Researcher: The target is a cupin type-2 domain-containing protein: MEYEVVDTDSVAEIEMAGIDQFPAGHKQLTAALGLDETHVNVWRYESGDSTAFHAHREQEEVFYVLEGEFEVTLGDPEDPETRRIGPGSAYAAGPEVGHGHEYLGDDEGLVLAIGAPPVDDTFRDPETL

The starting design is a 90-residue minibinder: GTNYYVKFGDYIVEIDEEAIEILEEISDMDFEEILEVVEELEEEGKDNYFIIAVLLLAYFFMAENGNVGSEEVREFEDLIEELIEEEKDR

Co-folded model of the target and the binder:
């Protein structure tokens, strides 16, 4: 793609209800913008929701908090660091670095997630990390 | 009991425990392998609502893991929209 502009209000959200402890929904900006080198999503969280602790083999990820307060868990699963962050703060995790975050509020949390390169391996077991 | 559903645009699809159990199996699959699962579900007589639910769950979790590029995301969206359109024509 040469260039693209999208209003996130025009992007359909996929939502999941009745299942706690992962994101309430997200919008896929990767496809909406036609991205080939980066992966971009906006994730939405409600009370008790989280992005589970995980890692990627090759992908670097950045998360930018748009709305709400989050507790971030980083590093070694046996001895992780935790940090509390809010709107305007970001964190990044390189390849093989464990990371996750939990929404601490009772209203709505929003996180912009960016990953690069897009991992082309469509088969991956998070538990083998 | 717990009631699960997935909403995509204007479509709301109920998800039962069987669809969730299949998700654990398909979370490690690529797009072509998921299409084979969909074909098997069709041969078992599963209706389009169940198949749409499985595809939406696969789409949700593959995007969460960051394992897909824009082409694969678009192919999922196209297949889901096609199946939804078939149900609207019934």
């Amino acid at each position: 793609m040469e260039y693209e502009v999208v209003d996130t209000d025009s992007v359909a959200e996929i939502e999941m209800a009745g299942i706690d402890q992962f994101p309430a929904g997200h919008k896929q900006l990767t496809a909406a913008l036609g991205l080939d080198e980066t992966h971009v999503n906006v994730w939405r969280y409600e009370s008790g929701d989280s992005t589970a602790f995980h890692a990627h083999r090759e992908q670097e990820e950045v998360f930018y908090v748009l709305e709400g307060e989050f507790e971030v868990t980083l590093g070694d699963p046996e001895d992780p660091e935790t940090r509390r962050i809010g709107p305007g703060s970001a964190y990044a995790a390189g390849p093989e670095v464990g990371h996750g975050h939990e929404y601490l509020g009772d209203d709505e949390g929003l996180v912009l997630a960016i990953g690069a390169p897009p991992v082309d391996d469509t088969f991956r077991d998070p538990e083998t990390l | 009991g717990t009631n699960y559903y997935v909403k995509f645009g204007d479509y709301i699809v109920e998800i039962d425990e069987e669809a969730i159990e299949i998700l654990e199996e398909i979370s490690d699959m690529d797009f072509e392998e998921i299409l084979e699962v969909v074909e098997e579900l069709e041969e078992e007589g599963k209706d389009n609502y169940f198949i749409i639910a499985v595809l939406l769950l696969a789409y949700f979790f593959m995007a969460e893991n960051g394992n897909v590029g824009s082409e694969e995301v678009r192919e999922f969206e196209d297949l889901i929209e096609e199946l939804i359109e078939e149900e609207k024509d019934r």

Where does it sit?

Modeller: Its first strand pairs with target E15 and A17, its third helix covers target M16, H26 and W43, and its fourth helix meets target A31 and G34. All structures and effects here come from comparing computer predictions, not from measurements. Each variant mutates the template, meaning the best binder so far.

Researcher: Loop residue Y4 touches target G18 and I19, strand residue F8 touches target A12 and I14, and V37, in the second helix, has no steady contact. Do Y4P, F8Y and V37Y push affinity up or down?

Modeller: Up, as predicted, and all three enter the template. P4 keeps both contacts, Y8 keeps target I14, and Y37 stays off the interface. No single mutation can take the credit.

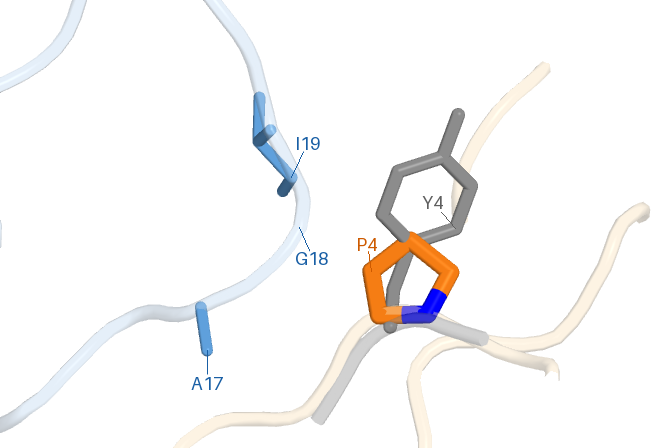
Y4P beside target A17, G18 and I19, with the old side chain gray, the new one orange and target residues blue. Each close-up shows one of several predicted models, with close polar atoms joined by dashes; the text counts only contacts that most of the models share.

Researcher: F76, in the fourth helix, has no steady target contact. Would F76I raise or lower binding?

Modeller: Raise it, the prediction says, so it stays. I76 also lacks steady contact, but binder G9 gains a backbone hydrogen bond with target E13. Altered packing within the binder may be responsible.

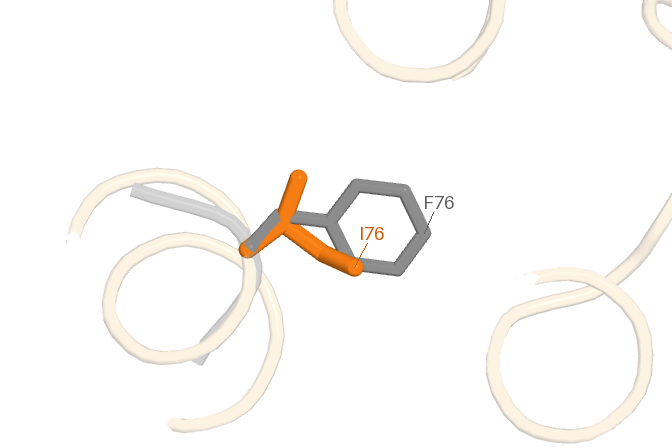
F76I, with no target residue near enough to draw.

Researcher: K7 pairs backbones and forms a salt bridge with target E15, while E77 grazes target Q28 and A31. Consider K7N with E77V. Do they raise, lower or preserve binding?

Modeller: They lower predicted binding sharply, leaving no reliable placement for the binder. Losing lysine's positive charge opposite the glutamate is a plausible cause, though E77V may contribute.

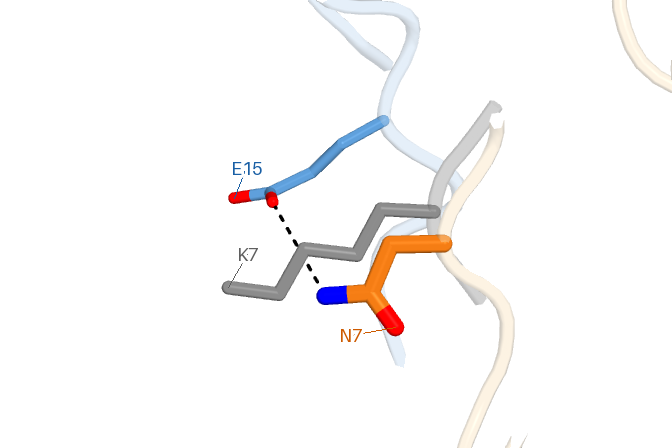
K7N beside target E15.

Researcher: Loop residue N67 rests against target D120. Say what N67A does to the interaction.

Modeller: It greatly loosens the modelled interaction. A67 still touches target D120, but binder G9 and F60 lose hydrogen bonds to target E13 and H26. The local contacts don't explain so large a drop.

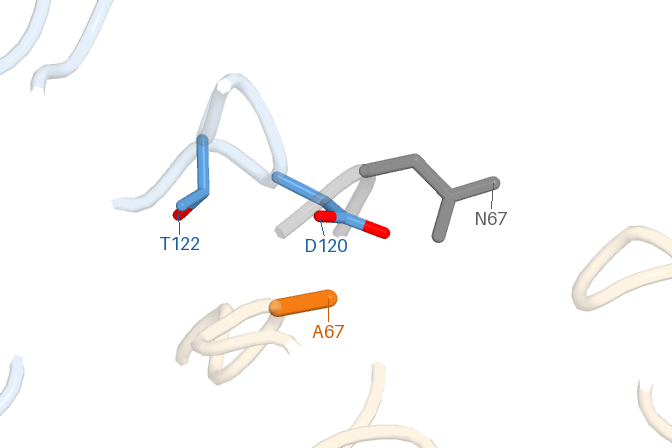
N67A near target D120 and T122, with the old binder laid onto the new pose.

Researcher: In the third helix, A63 touches target H26 and W43, and its backbone bonds to target H39. E64 touches target W43 and forms a salt bridge with target R124. After A63H and E64D, does the binder attach better?

Modeller: No, it is predicted to attach far less well, with no dependable pose. Histidine may crowd the site, or the shorter aspartate may fall short of the arginine.

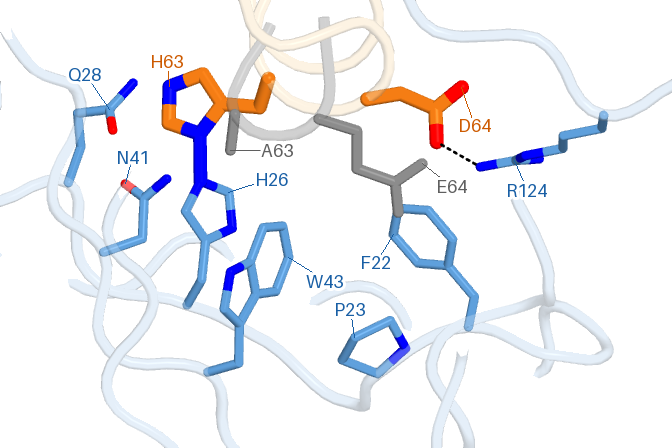
A63H and E64D among target residues including H26, W43 and R124.

Researcher: S70, in the fourth helix, touches target G34 and shares a backbone hydrogen bond with target L35. Does S70A push affinity up or down?

Modeller: Up, by prediction, and it joins the template. A70 keeps those contacts and also nestles against target L35, which suggests that a small nonpolar group suits this spot.

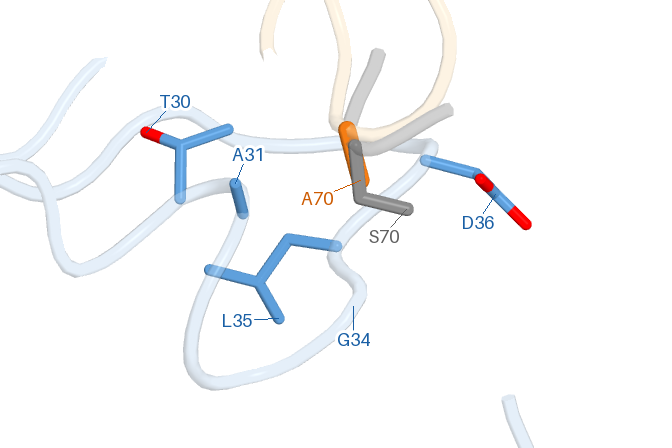
S70A beside target T30, A31, G34, L35 and D36.

Researcher: F60 covers target I14, M16, P23, H26 and W43. N65 hydrogen-bonds to target Q59, T122 and R124, and N67 to target D120. Would F60V, N65R and N67A raise or lower binding?

Modeller: They are expected to raise it, and all three carry forward. V60 touches target M16 and F22, while R65 keeps the backbone bond to target Q59 and forms a salt bridge with target D120, which A67 still touches. Since N67A alone fares badly, the new charge pair may compensate, but nothing isolates it.

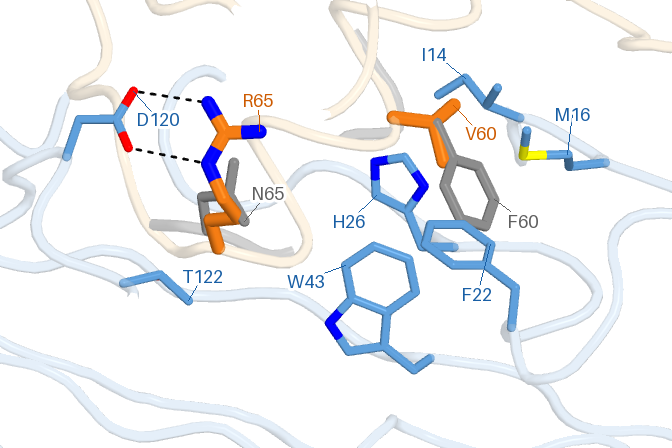
F60V and N65R with target residues including M16, F22, D120 and T122.

Researcher: A63 lies against target H26 and W43. Does A63S raise, lower or preserve binding?

Modeller: It lowers computed binding, although S63 keeps both contacts and adds hydrogen bonds to target H26 and Q28. Those bonds may not repay the cost of stripping water from the hydroxyl.

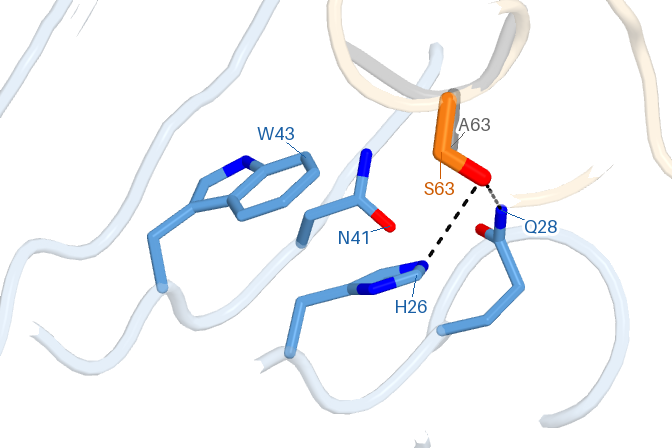
A63S beside target H26, Q28, N41 and W43.

Researcher: Loop residues V68 and G69 skim target T30 and P118, and V73, in the fourth helix, meets target Q28 and A31. Say what V68L, G69N and V73A do to the interaction.

Modeller: They loosen the predicted interaction severely. L68 makes only glancing contact, N69 reaches target P118, and A73 loses target A31. Reduced helix packing may matter, though the three effects are entangled.

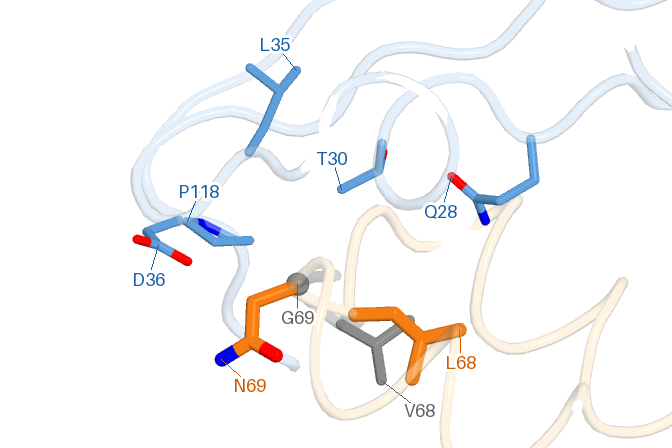
G69N and V68L near target Q28, T30, L35, D36 and P118.

Researcher: P4 touches target G18 and I19, K7 pairs with the backbone of target E15, and A70 sits against target G34 and L35. After P4V, K7H and A70E, does the binder attach better?

Modeller: No, far less well in the prediction. V4 keeps only target I19, and H7 retains the pairing. E70 loses the backbone bond to target L35 and approaches target D36, so its bulk and charge repulsion are plausible causes.

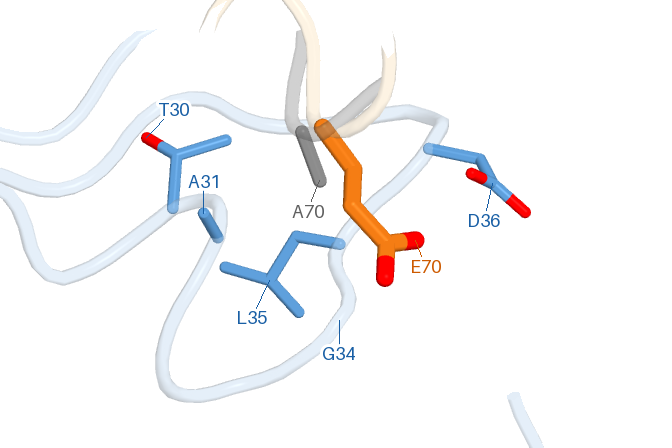
A70E beside target T30, A31, G34, L35 and D36.

Researcher: L57, in the third helix, grazes target M16, and G69 brushes target T30, L35 and P118. Do L57F and G69N push affinity up or down?

Modeller: Predicted affinity goes up, making this the template. F57 and binder F61 now lean on target I19, and N69 meets target D36 and P118. Either larger side chain may fill unused space. Evidently N69 can be accommodated, at least in this company.

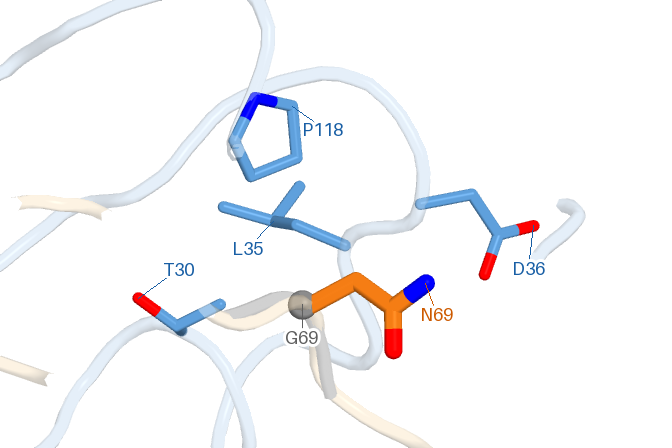
G69N beside target T30, L35, D36 and P118.

Researcher: A63 now touches target W43, while E64 touches target F22 and W43 and pairs with target R124. Would A63S and E64M raise or lower binding?

Modeller: Lower it, according to the prediction. S63 again hydrogen-bonds to target H26 and Q28. M64 adds contact with target P23 but gives up the salt bridge. That loss may hurt, although A63S alone is already unfavorable on an earlier template.

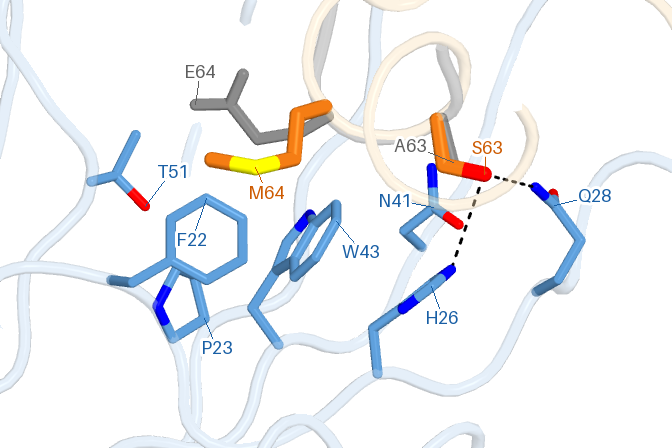
E64M and A63S with target residues including F22, P23, H26, Q28 and W43.

Researcher: V60 touches target M16 and F22, E64 pairs with target R124, and loop residue G66 bonds through its backbone to target Q59 and V119. Consider V60L, E64V and G66A. Is binding raised, lowered or preserved?

Modeller: Lowered, as modelled. L60 meets target I14, M16 and H26, V64 keeps its aromatic neighbors without the salt bridge, and A66 touches target H39 but loses the bond to target V119. The lost polar contacts may outweigh the gains, even with binder D28 now pairing with target R124.

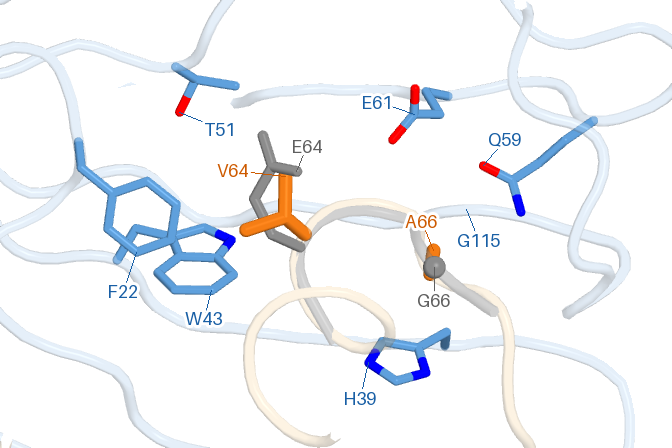
G66A and E64V with target residues including F22, H39, W43 and Q59.

Researcher: I34 and I51, in the second and third helices, have no steady target contact, whereas E64 meets target F22, W43 and R124. Say what I34L, I51V and E64M do to the interaction.

Modeller: They loosen the computed interaction greatly. M64 spreads over target F22, P23, W43 and T51, again without the salt bridge. The missing charge could matter, and the other mutations may disturb the binder's own packing.

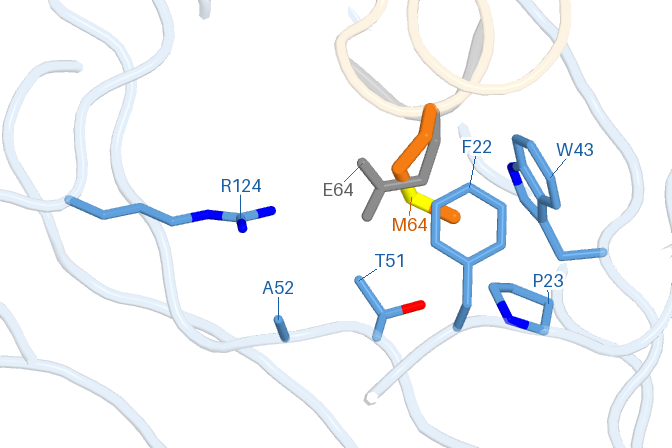
E64M among target F22, P23, W43, T51, A52 and R124.

Researcher: L23, in the first helix, makes no lasting target contact. After L23K, does the binder attach better?

Modeller: No, it is expected to attach less well. K23 only brushes target I19 and D20, which explains little. Perhaps the leucine supports the fold in a way a charged residue cannot.

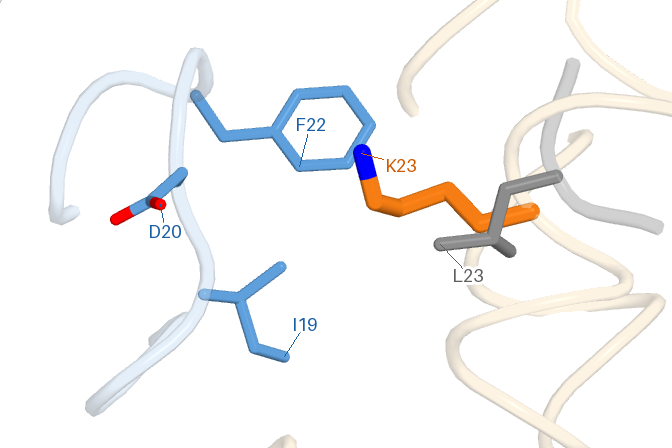
L23K near target I19, D20 and F22.

Researcher: V68 skims target T30, H39 and P118, and V73 rests on target Q28 and A31. With N69 already in the template, do V68L and V73A push affinity up or down?

Modeller: Down, in the prediction. L68 gains no firm contact, A73 again loses target A31, and N69 loses target D36. Alanine may be too short here, but V73A is never separated from V68L.

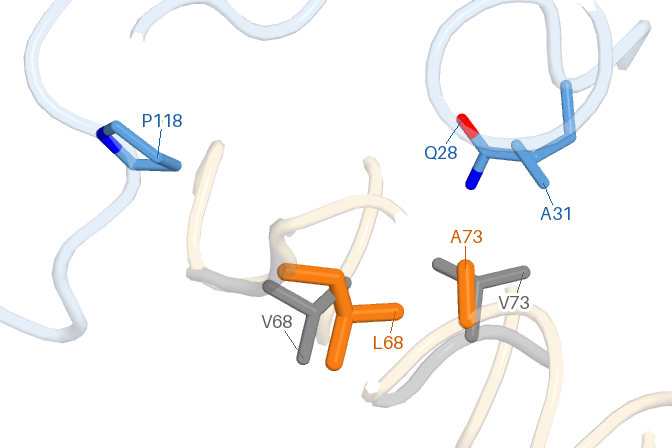
V68L and V73A near target Q28, A31 and P118.

Researcher: Which design is best overall?

Modeller: The one carrying Y4P, F8Y, V37Y, L57F, F60V, N65R, N67A, G69N, S70A and F76I. It is predicted to bind far better than the start, with a confidently modelled interface: GTNPYVKYGDYIVEIDEEAIEILEEISDMDFEEILEYVEELEEEGKDNYFIIAVLLFAYVFMAERGAVNAEEVREIEDLIEELIEEEKDR

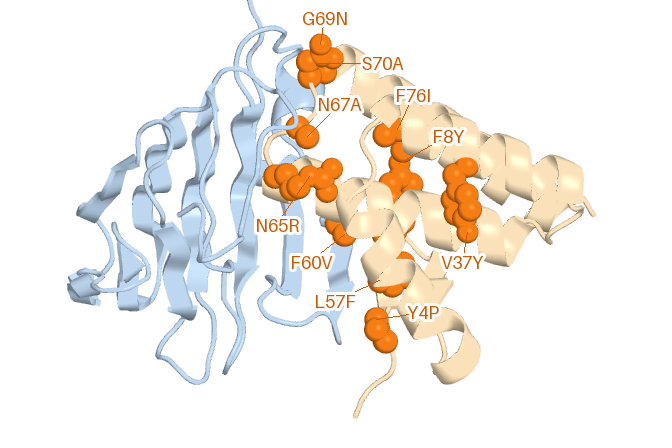
The final complex, with the target pale blue, the binder pale orange and side chains that differ from the start as orange spheres.

Researcher: What does this target want from a binder?

Modeller: The predictions favor a strand that pairs through binder Y5 and K7 with target A17 and E15, alongside hydrophobic side chains at binder positions 57, 59, 60 and 61 covering target I14, M16, I19 and F22. They favor complementary charges, with binder E64 facing target R124 and binder R65 facing target D120, followed by a glycine whose backbone bonds to target Q59 and V119. Small nonpolar alanine suits binder positions 63 and 70, both supported by single mutations, while support for N69 and V73 comes only from combinations.

They disfavor serine at binder position 63 and lysine at 23. Less certainly, they also disfavor replacing binder K7 or E64, shrinking V73, or placing an acid at position 70 near target D36. Extra contacts alone do not ensure better predicted binding.